# Shaping a nanobody against a bacterial YjbQ protein

An arginine on a target helix stood out at this site, held by an acidic side chain of the binder and flanked by hydrophobic ones. The target was a bacterial YjbQ family protein, possibly one domain of it, and the binder was a nanobody. Every structure and binding effect described here was predicted by computation, not measured.

Target: MPDSLPLYRLEIPSRSQTEFIDITSRISSLITQSGVTSGLCQVFVPHTTAGLTINENADPDVITDIKAQLERIVPAVTPFLHSEGNSAAHVKTSLMGSSLNLIIEEGRLLLGTWQGIYLAEFDGPRRRTVYIKVLKEN

Starting nanobody: QVQLVESGGGLVQAGGSLRLSCVVSGSVPSSIITGWYRQAPGKQRELVAAIFSDGLLLYVDSVKGRFTISKDNAKKTVYLQMNSLKPEDTADYFCNLATLIGKELNVWGQGTQVTVSS

Modelled complex:
Amino acid sequence: MPDSLPLYRLEIPSRSQTEFIDITSRISSLITQSGVTSGLCQVFVPHTTAGLTINENADPDVITDIKAQLERIVPAVTPFLHSEGNSAAHVKTSLMGSSLNLIIEEGRLLLGTWQGIYLAEFDGPRRRTVYIKVLKEN
Amino acid sequence: QVQLVESGGGLVQAGGSLRLSCVVSGSVPSSIITGWYRQAPGKQRELVAAIFSDGLLLYVDSVKGRFTISKDNAKKTVYLQMNSLKPEDTADYFCNLATLIGKELNVWGQGTQVTVSS
């Protein structure tokens, strides 16, 4: 007998080429309203030019620095073979990853004090989907 | 103090459409989530769709492409547009409004019945 919530999807409009969107509170609200006290939460992005990461959401300079350094590592103007011209976004997405596995304990996501969950857009503006699946522990 | 009144339910043939309305009255905090839940006989209440105060949308995947949640801030109303209805959508539909962070507000409406006949 499955002890999980149905699959949920969060619909997110990104507004620029590169954007980190803090989705921590939306996932946390789903967990809180679900009444799940212990379990796992998988977050998955079904896109090849947007990813997921956990990083600091208290000081916005952290995200600014991350974006600047990703551009130095994978410059948008690099000559790539991919005919659509967005290979830098694909590379950044591969570096970032497309899923997060999170722990639910005492009715909350188990995150460190400084940790937030970001959707990382690399080829916006676009409408992005984030899937959320919760498995309740027996 | 905050009250929710649902309307728009009824009997509809499979493949049909209904639009549910949830009128919100009272003083509402700035950071909220408003959602539609449904409960079929003998089943637990399930979140169907939610809209966050910043406009982000959350859906159960089973209604993908068929249901749309929206809001009209001037009318203080949250809508659920339900298209391509199936007998499996038969349930009592409830509006819920809650604080996004914390637990200081969690309000339910009285519900509106949706019956989809084959």

Numbering is sequential along each chain and follows no antibody scheme. The arginine was the target's R26, in a helix that also presented S25, S29, L30, T32 and Q33. Beside it lay a target strand running from Y8 to P13. The binder's CDR2 paired with that strand and reached across to the helix, where CDR3 also rested.

All mutations were in the binder. Each mutant was built on, and compared with, the best design so far, called the parent.

## 1. Y59->H

Y59, in CDR2, made a backbone hydrogen bond with target R9 and packed against target R9 and E11. With histidine, the modelled interface deteriorated sharply, and no reliable pose emerged. The smaller, more polar ring may have covered those long side chains less well.

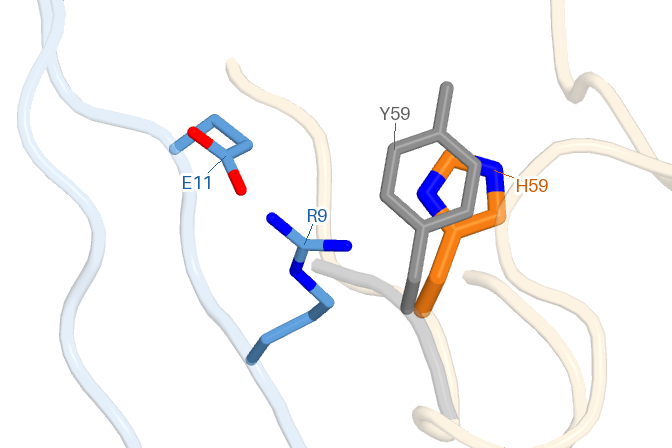
Y59->H beside target R9 and E11, with the old side chain gray, the new one orange and target residues blue. Only one of the repeated predictions is pictured each time, with dashes for its possible hydrogen bonds; only those that persist from model to model count as bonds in the text.

## 2. L57->A + A98->S

L57 in CDR2 paired its backbone with target E11, while A98 in CDR3 grazed target Q33. Predicted binding was much weaker, with no dependable placement. Alanine can still form backbone hydrogen bonds but favors strands less than leucine does, a possible cause that this pair alone could not establish.

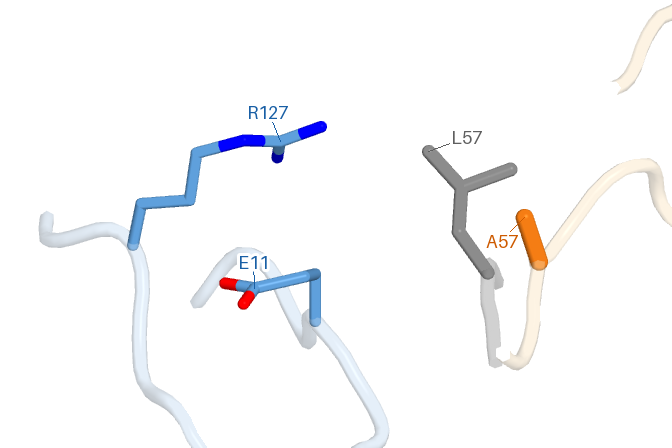
L57->A with target E11 and R127.

## 3. D54->Q + I101->P

D54 in CDR2 formed the salt bridge with target R26, and I101 in CDR3 rested on target S25. The pair was expected to hurt badly, leaving the pose uncertain. Glutamine removed a charge and proline constrained the loop, so either could have been responsible.

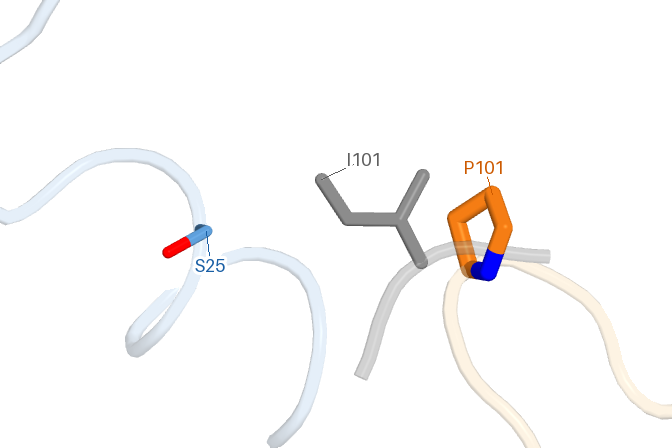
I101->P next to target S25.

## 4. D54->L

Here only D54, the partner of target R26, was replaced. The modelled interface deteriorated severely, and the binder found no convincing position. Leucine resembles aspartate in shape but has no charge, suggesting that the pairing with arginine mattered.

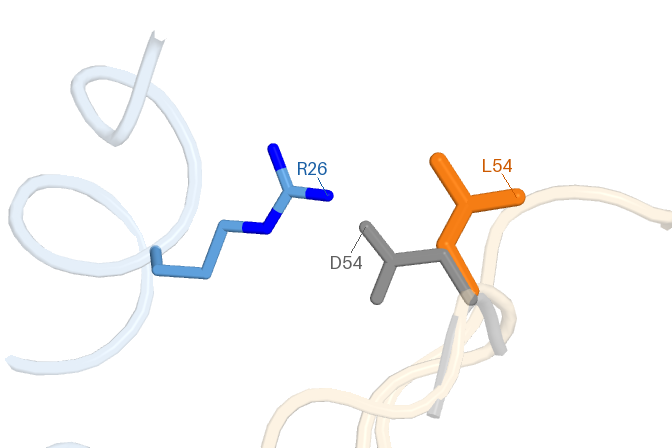
D54->L overlaid on the parent's pose, with target R26.

## 5. K103->Y

K103 in CDR3 had no lasting contact with the target. Tyrosine nevertheless made predicted binding far weaker and the pose unreliable. The contacts did not explain this.

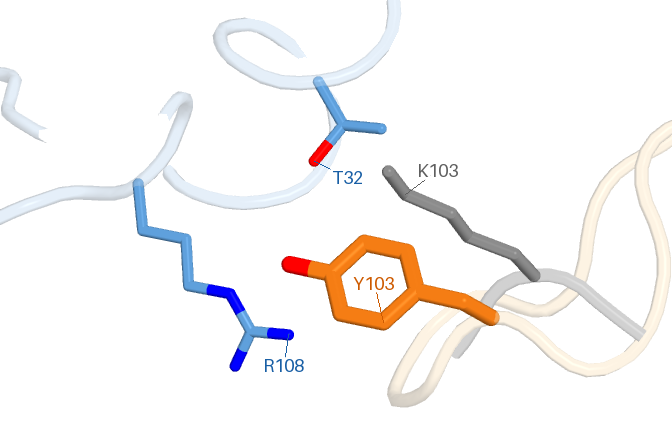
K103->Y with target T32 and R108.

## 6. F52->I + Y59->S

In CDR2, F52 lay against target R26, and Y59 covered target R9 and E11. Replacing both was expected to hurt greatly, and no trustworthy complex resulted. Aromatic faces pack well on arginine, and losing either ring might have accounted for the decline.

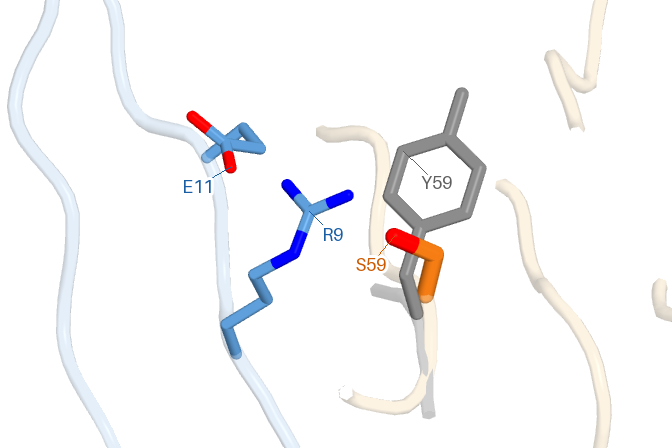
Y59->S superposed on the parent's pose, with target R9 and E11.

## 7. A98->S

The CDR3 alanine that brushed target Q33 was now changed alone. Predicted binding was essentially unchanged, and the parent was retained. Serine gained a hydrogen bond to Q33, perhaps worth little because water offers similar bonds. Its harmlessness here pointed to L57->A as the likelier problem in mutant 2.

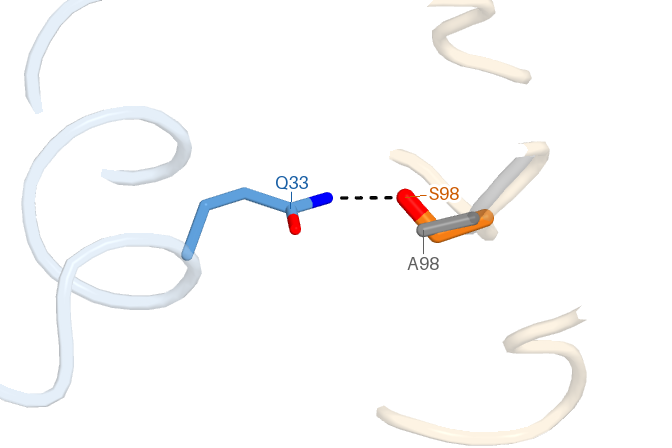
A98->S beside target Q33.

## 8. F52->L + Y59->F

These mutations again altered the CDR2 rings on target R26 and on target R9 and E11. The modelled interface deteriorated markedly, with no settled pose. Position 59 lost only a hydroxyl while position 52 lost its ring, but their effects could not be separated.

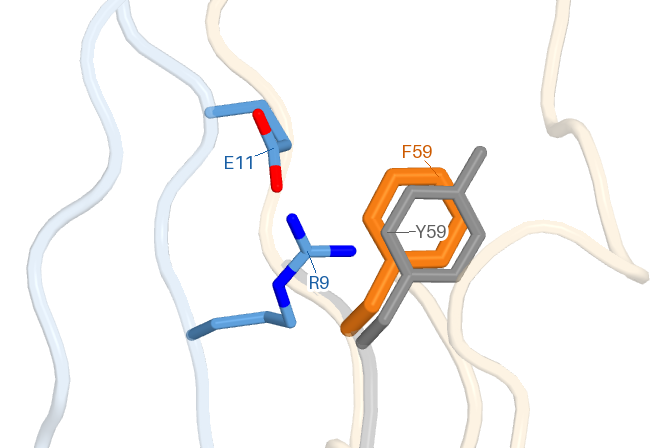
Y59->F with target R9 and E11.

## 9. L58->F + Y59->K

L58 in CDR2 nestled among target Y8, L10 and L30, while its neighbor Y59 lay over target R9 and E11. Predicted binding fell steeply, and the placement became uncertain. Phenylalanine may have crowded the hydrophobic patch, or lysine may have been a poor substitute for the ring.

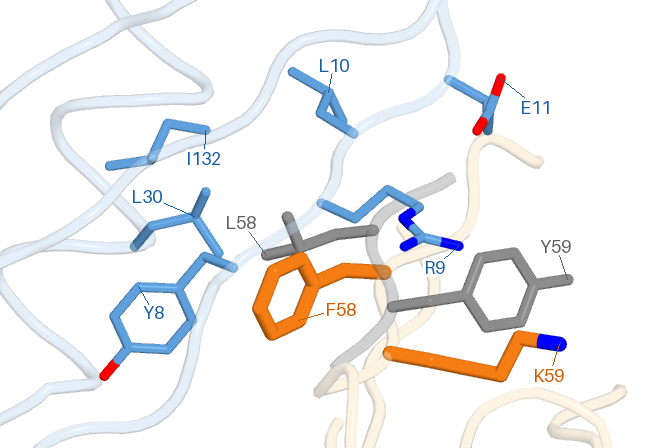
L58->F + Y59->K with target Y8, R9, L10, E11 and L30.

## 10. I101->S

I101 in CDR3 had packed against target S25. Serine was expected to help, and this mutant became the parent. S101 only skimmed target T32, and the binder's L100 also lost its packing on S25. The contacts gave no clear reason for the gain, though a small polar residue may have let the loop settle more comfortably.

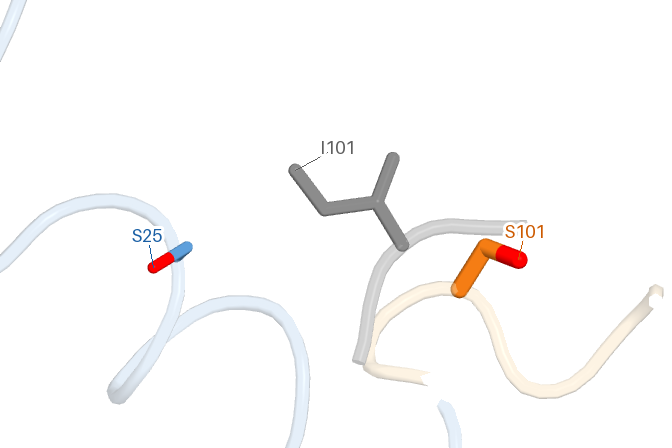
I101->S near target S25.

## 11. S53->D

S53 in CDR2 made no persistent target contact. With aspartate, the modelled interface stayed about the same, and the mutation was not kept. D53 found no steady partner either, so the extra charge apparently had little to act on.

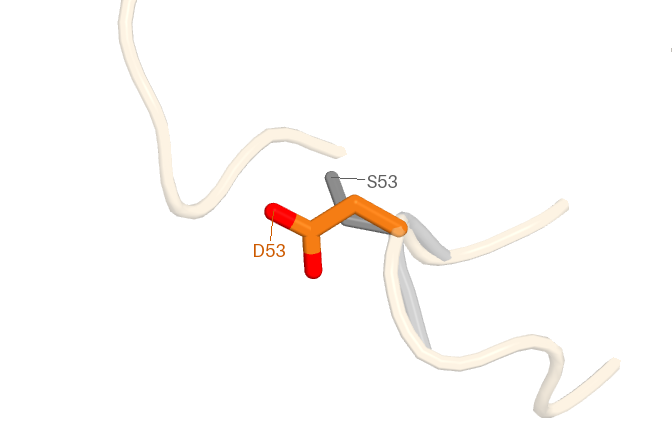
S53->D, with no target residue near enough to draw.

## 12. D54->Y

The aspartate paired with target R26 gave way to an aromatic residue. Predicted binding was far weaker, without a credible pose. Every replacement of D54 so far had removed its charge and fared badly, supporting the inference that the salt bridge anchored the binder.

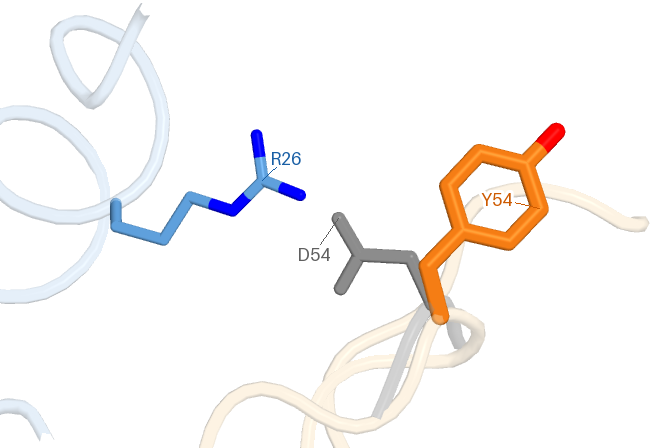
D54->Y placed on the parent's pose, with target R26.

## 13. L56->I + L100->F

In the current parent, L56 in CDR2 touched target I12 and R26, and L100 in CDR3 made a backbone hydrogen bond to target S29. The modelled interface improved, and both mutations were carried forward with S101.

I56 reached target L10 as well as I12 and R26. F100 kept the bond to S29 and added packing on target S25 and R26. Fuller coverage of strand and helix probably helped, although neither mutation could be credited alone.

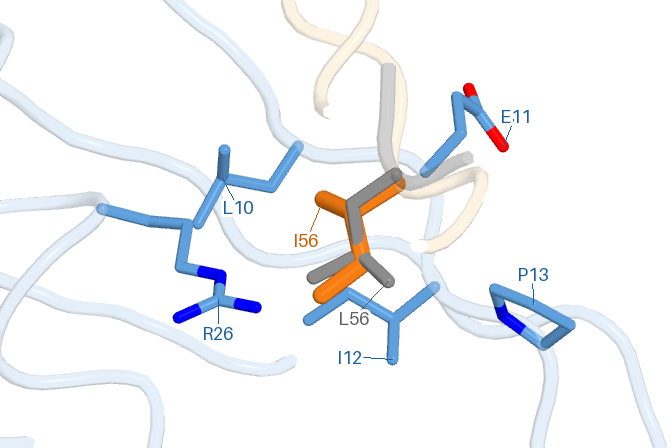
L56->I with target L10, I12 and R26.

## 14. I56->W

I56 sat against target L10, I12 and R26. Tryptophan was expected to hurt considerably. It kept those contacts and added target P13, I21 and I23, so a wider footprint did not mean a better fit. The large ring may have strained a space suited to leucine or isoleucine.

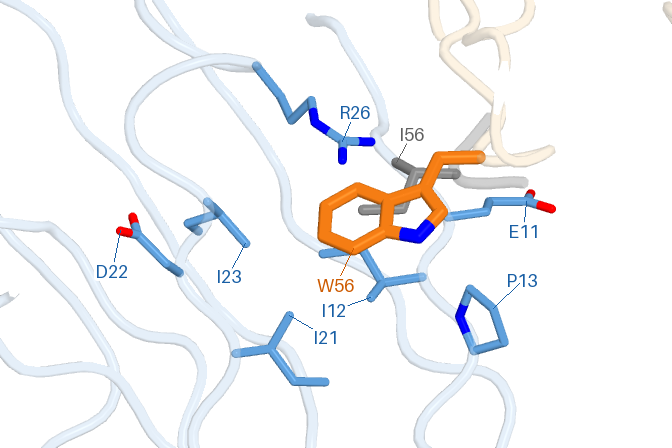
W56 from I56->W, with target I12, P13, I21, I23 and R26.

## 15. Y59->R

Y59 still bonded to the backbone of target R9 and packed on target R9 and E11. With arginine, predicted binding was much weaker. R59 kept the backbone bond and the packing on R9 and formed a salt bridge with E11, but brought like charge close to R9. The binder's framework residue L47 also lost its backbone hydrogen bond to target Y8. Losing the ring may have unsettled the fit along the strand.

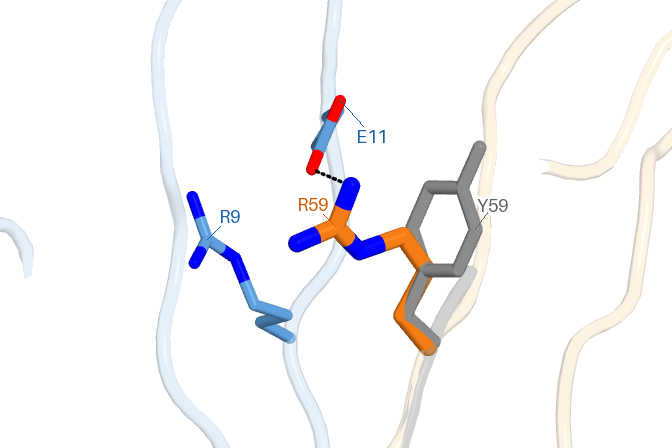
Y59->R with target R9 and E11.

## 16. L57->N + L58->E

L57 bonded to and packed on target E11, and L58 occupied the patch of target Y8, L10 and L30. The modelled interface deteriorated drastically, leaving no reliable pose. Burying glutamate there would plausibly be costly, though asparagine could also have weakened the strand pairing.

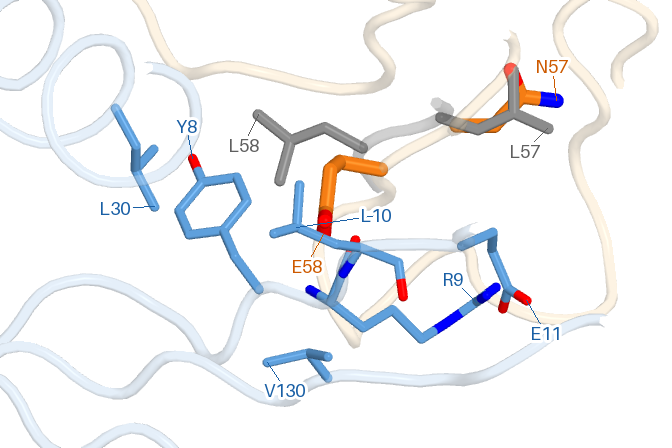
L57->N + L58->E laid over the parent's pose, with target Y8, L10, E11 and L30.

## 17. Y59->D

The tyrosine spanning target R9 and E11 was exchanged for an acid. This was expected to hurt substantially. D59 kept the backbone bond and formed a salt bridge with R9, but the packing disappeared, as did the bond from binder L47 to target Y8. Since both charges fared poorly, tyrosine's broad face probably mattered more than a salt bridge to either neighbor.

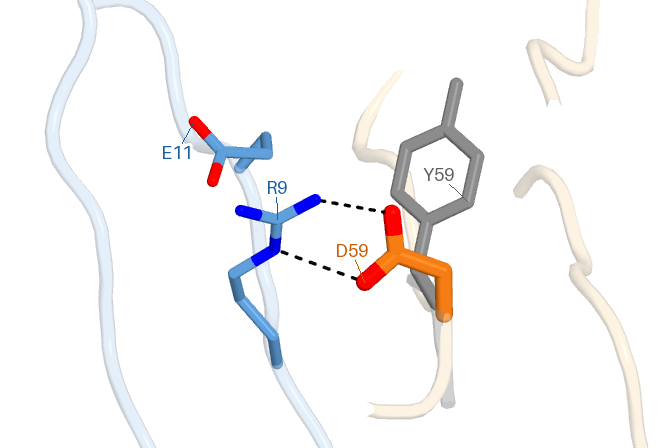
Y59->D beside target R9 and E11.

## 18. L58->P + F100->T

L58 contacted target Y8, L10 and L30, while F100 packed on target S25 and R26 and bonded to target S29. Predicted binding became far weaker, with no well-defined pose. Proline may have distorted the CDR2 strand, and threonine offered less surface to the helix, but the blame could not be divided.

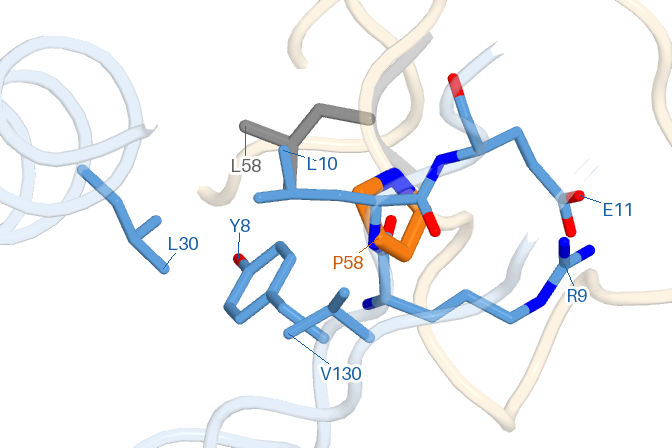
L58->P aligned on the parent's pose, with target Y8, L10 and L30.

## What the target wanted

The best design was mutant 13, carrying L56->I + L100->F + I101->S. Its interface was modelled with confidence, and its predicted binding was far stronger than that of the starting nanobody.

Final nanobody: QVQLVESGGGLVQAGGSLRLSCVVSGSVPSSIITGWYRQAPGKQRELVAAIFSDGILLYVDSVKGRFTISKDNAKKTVYLQMNSLKPEDTADYFCNLATFSGKELNVWGQGTQVTVSS

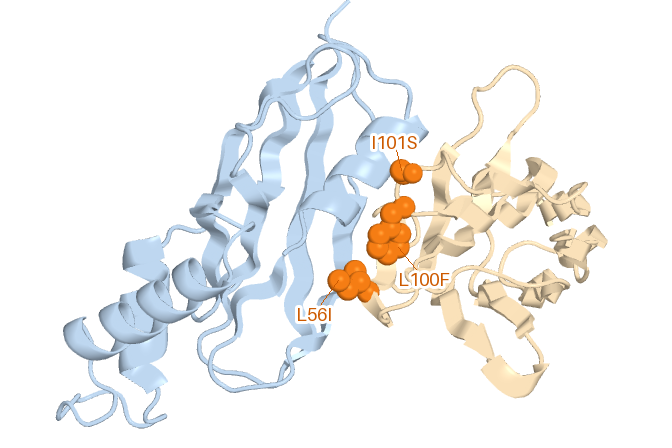
The final complex, with the target pale blue, the binder pale orange and side chains that differ from the start as orange spheres.

Along the target strand, the predictions favored backbone pairing through binder L57 and Y59, with tyrosine covering target R9 and E11. They favored medium-sized aliphatic residues at binder 56 and 58, facing the patch of target Y8, L10, I12 and L30. Binder framework residues Y37, L47, V60, D61 and K64 added contacts but were never varied.

At the helix, the predictions favored binder D54 as the charged partner of target R26 and serine at binder 101. Binder F52 and F100 flanked the arginine in the best design, although their contributions, like that of L58, were never isolated.

The predictions argued against removing the charge at binder 54, replacing Y59, putting tryptophan at 56 or tyrosine at 103, and, less certainly, altering L57 or L58. New hydrogen bonds and salt bridges did not in themselves strengthen predicted binding.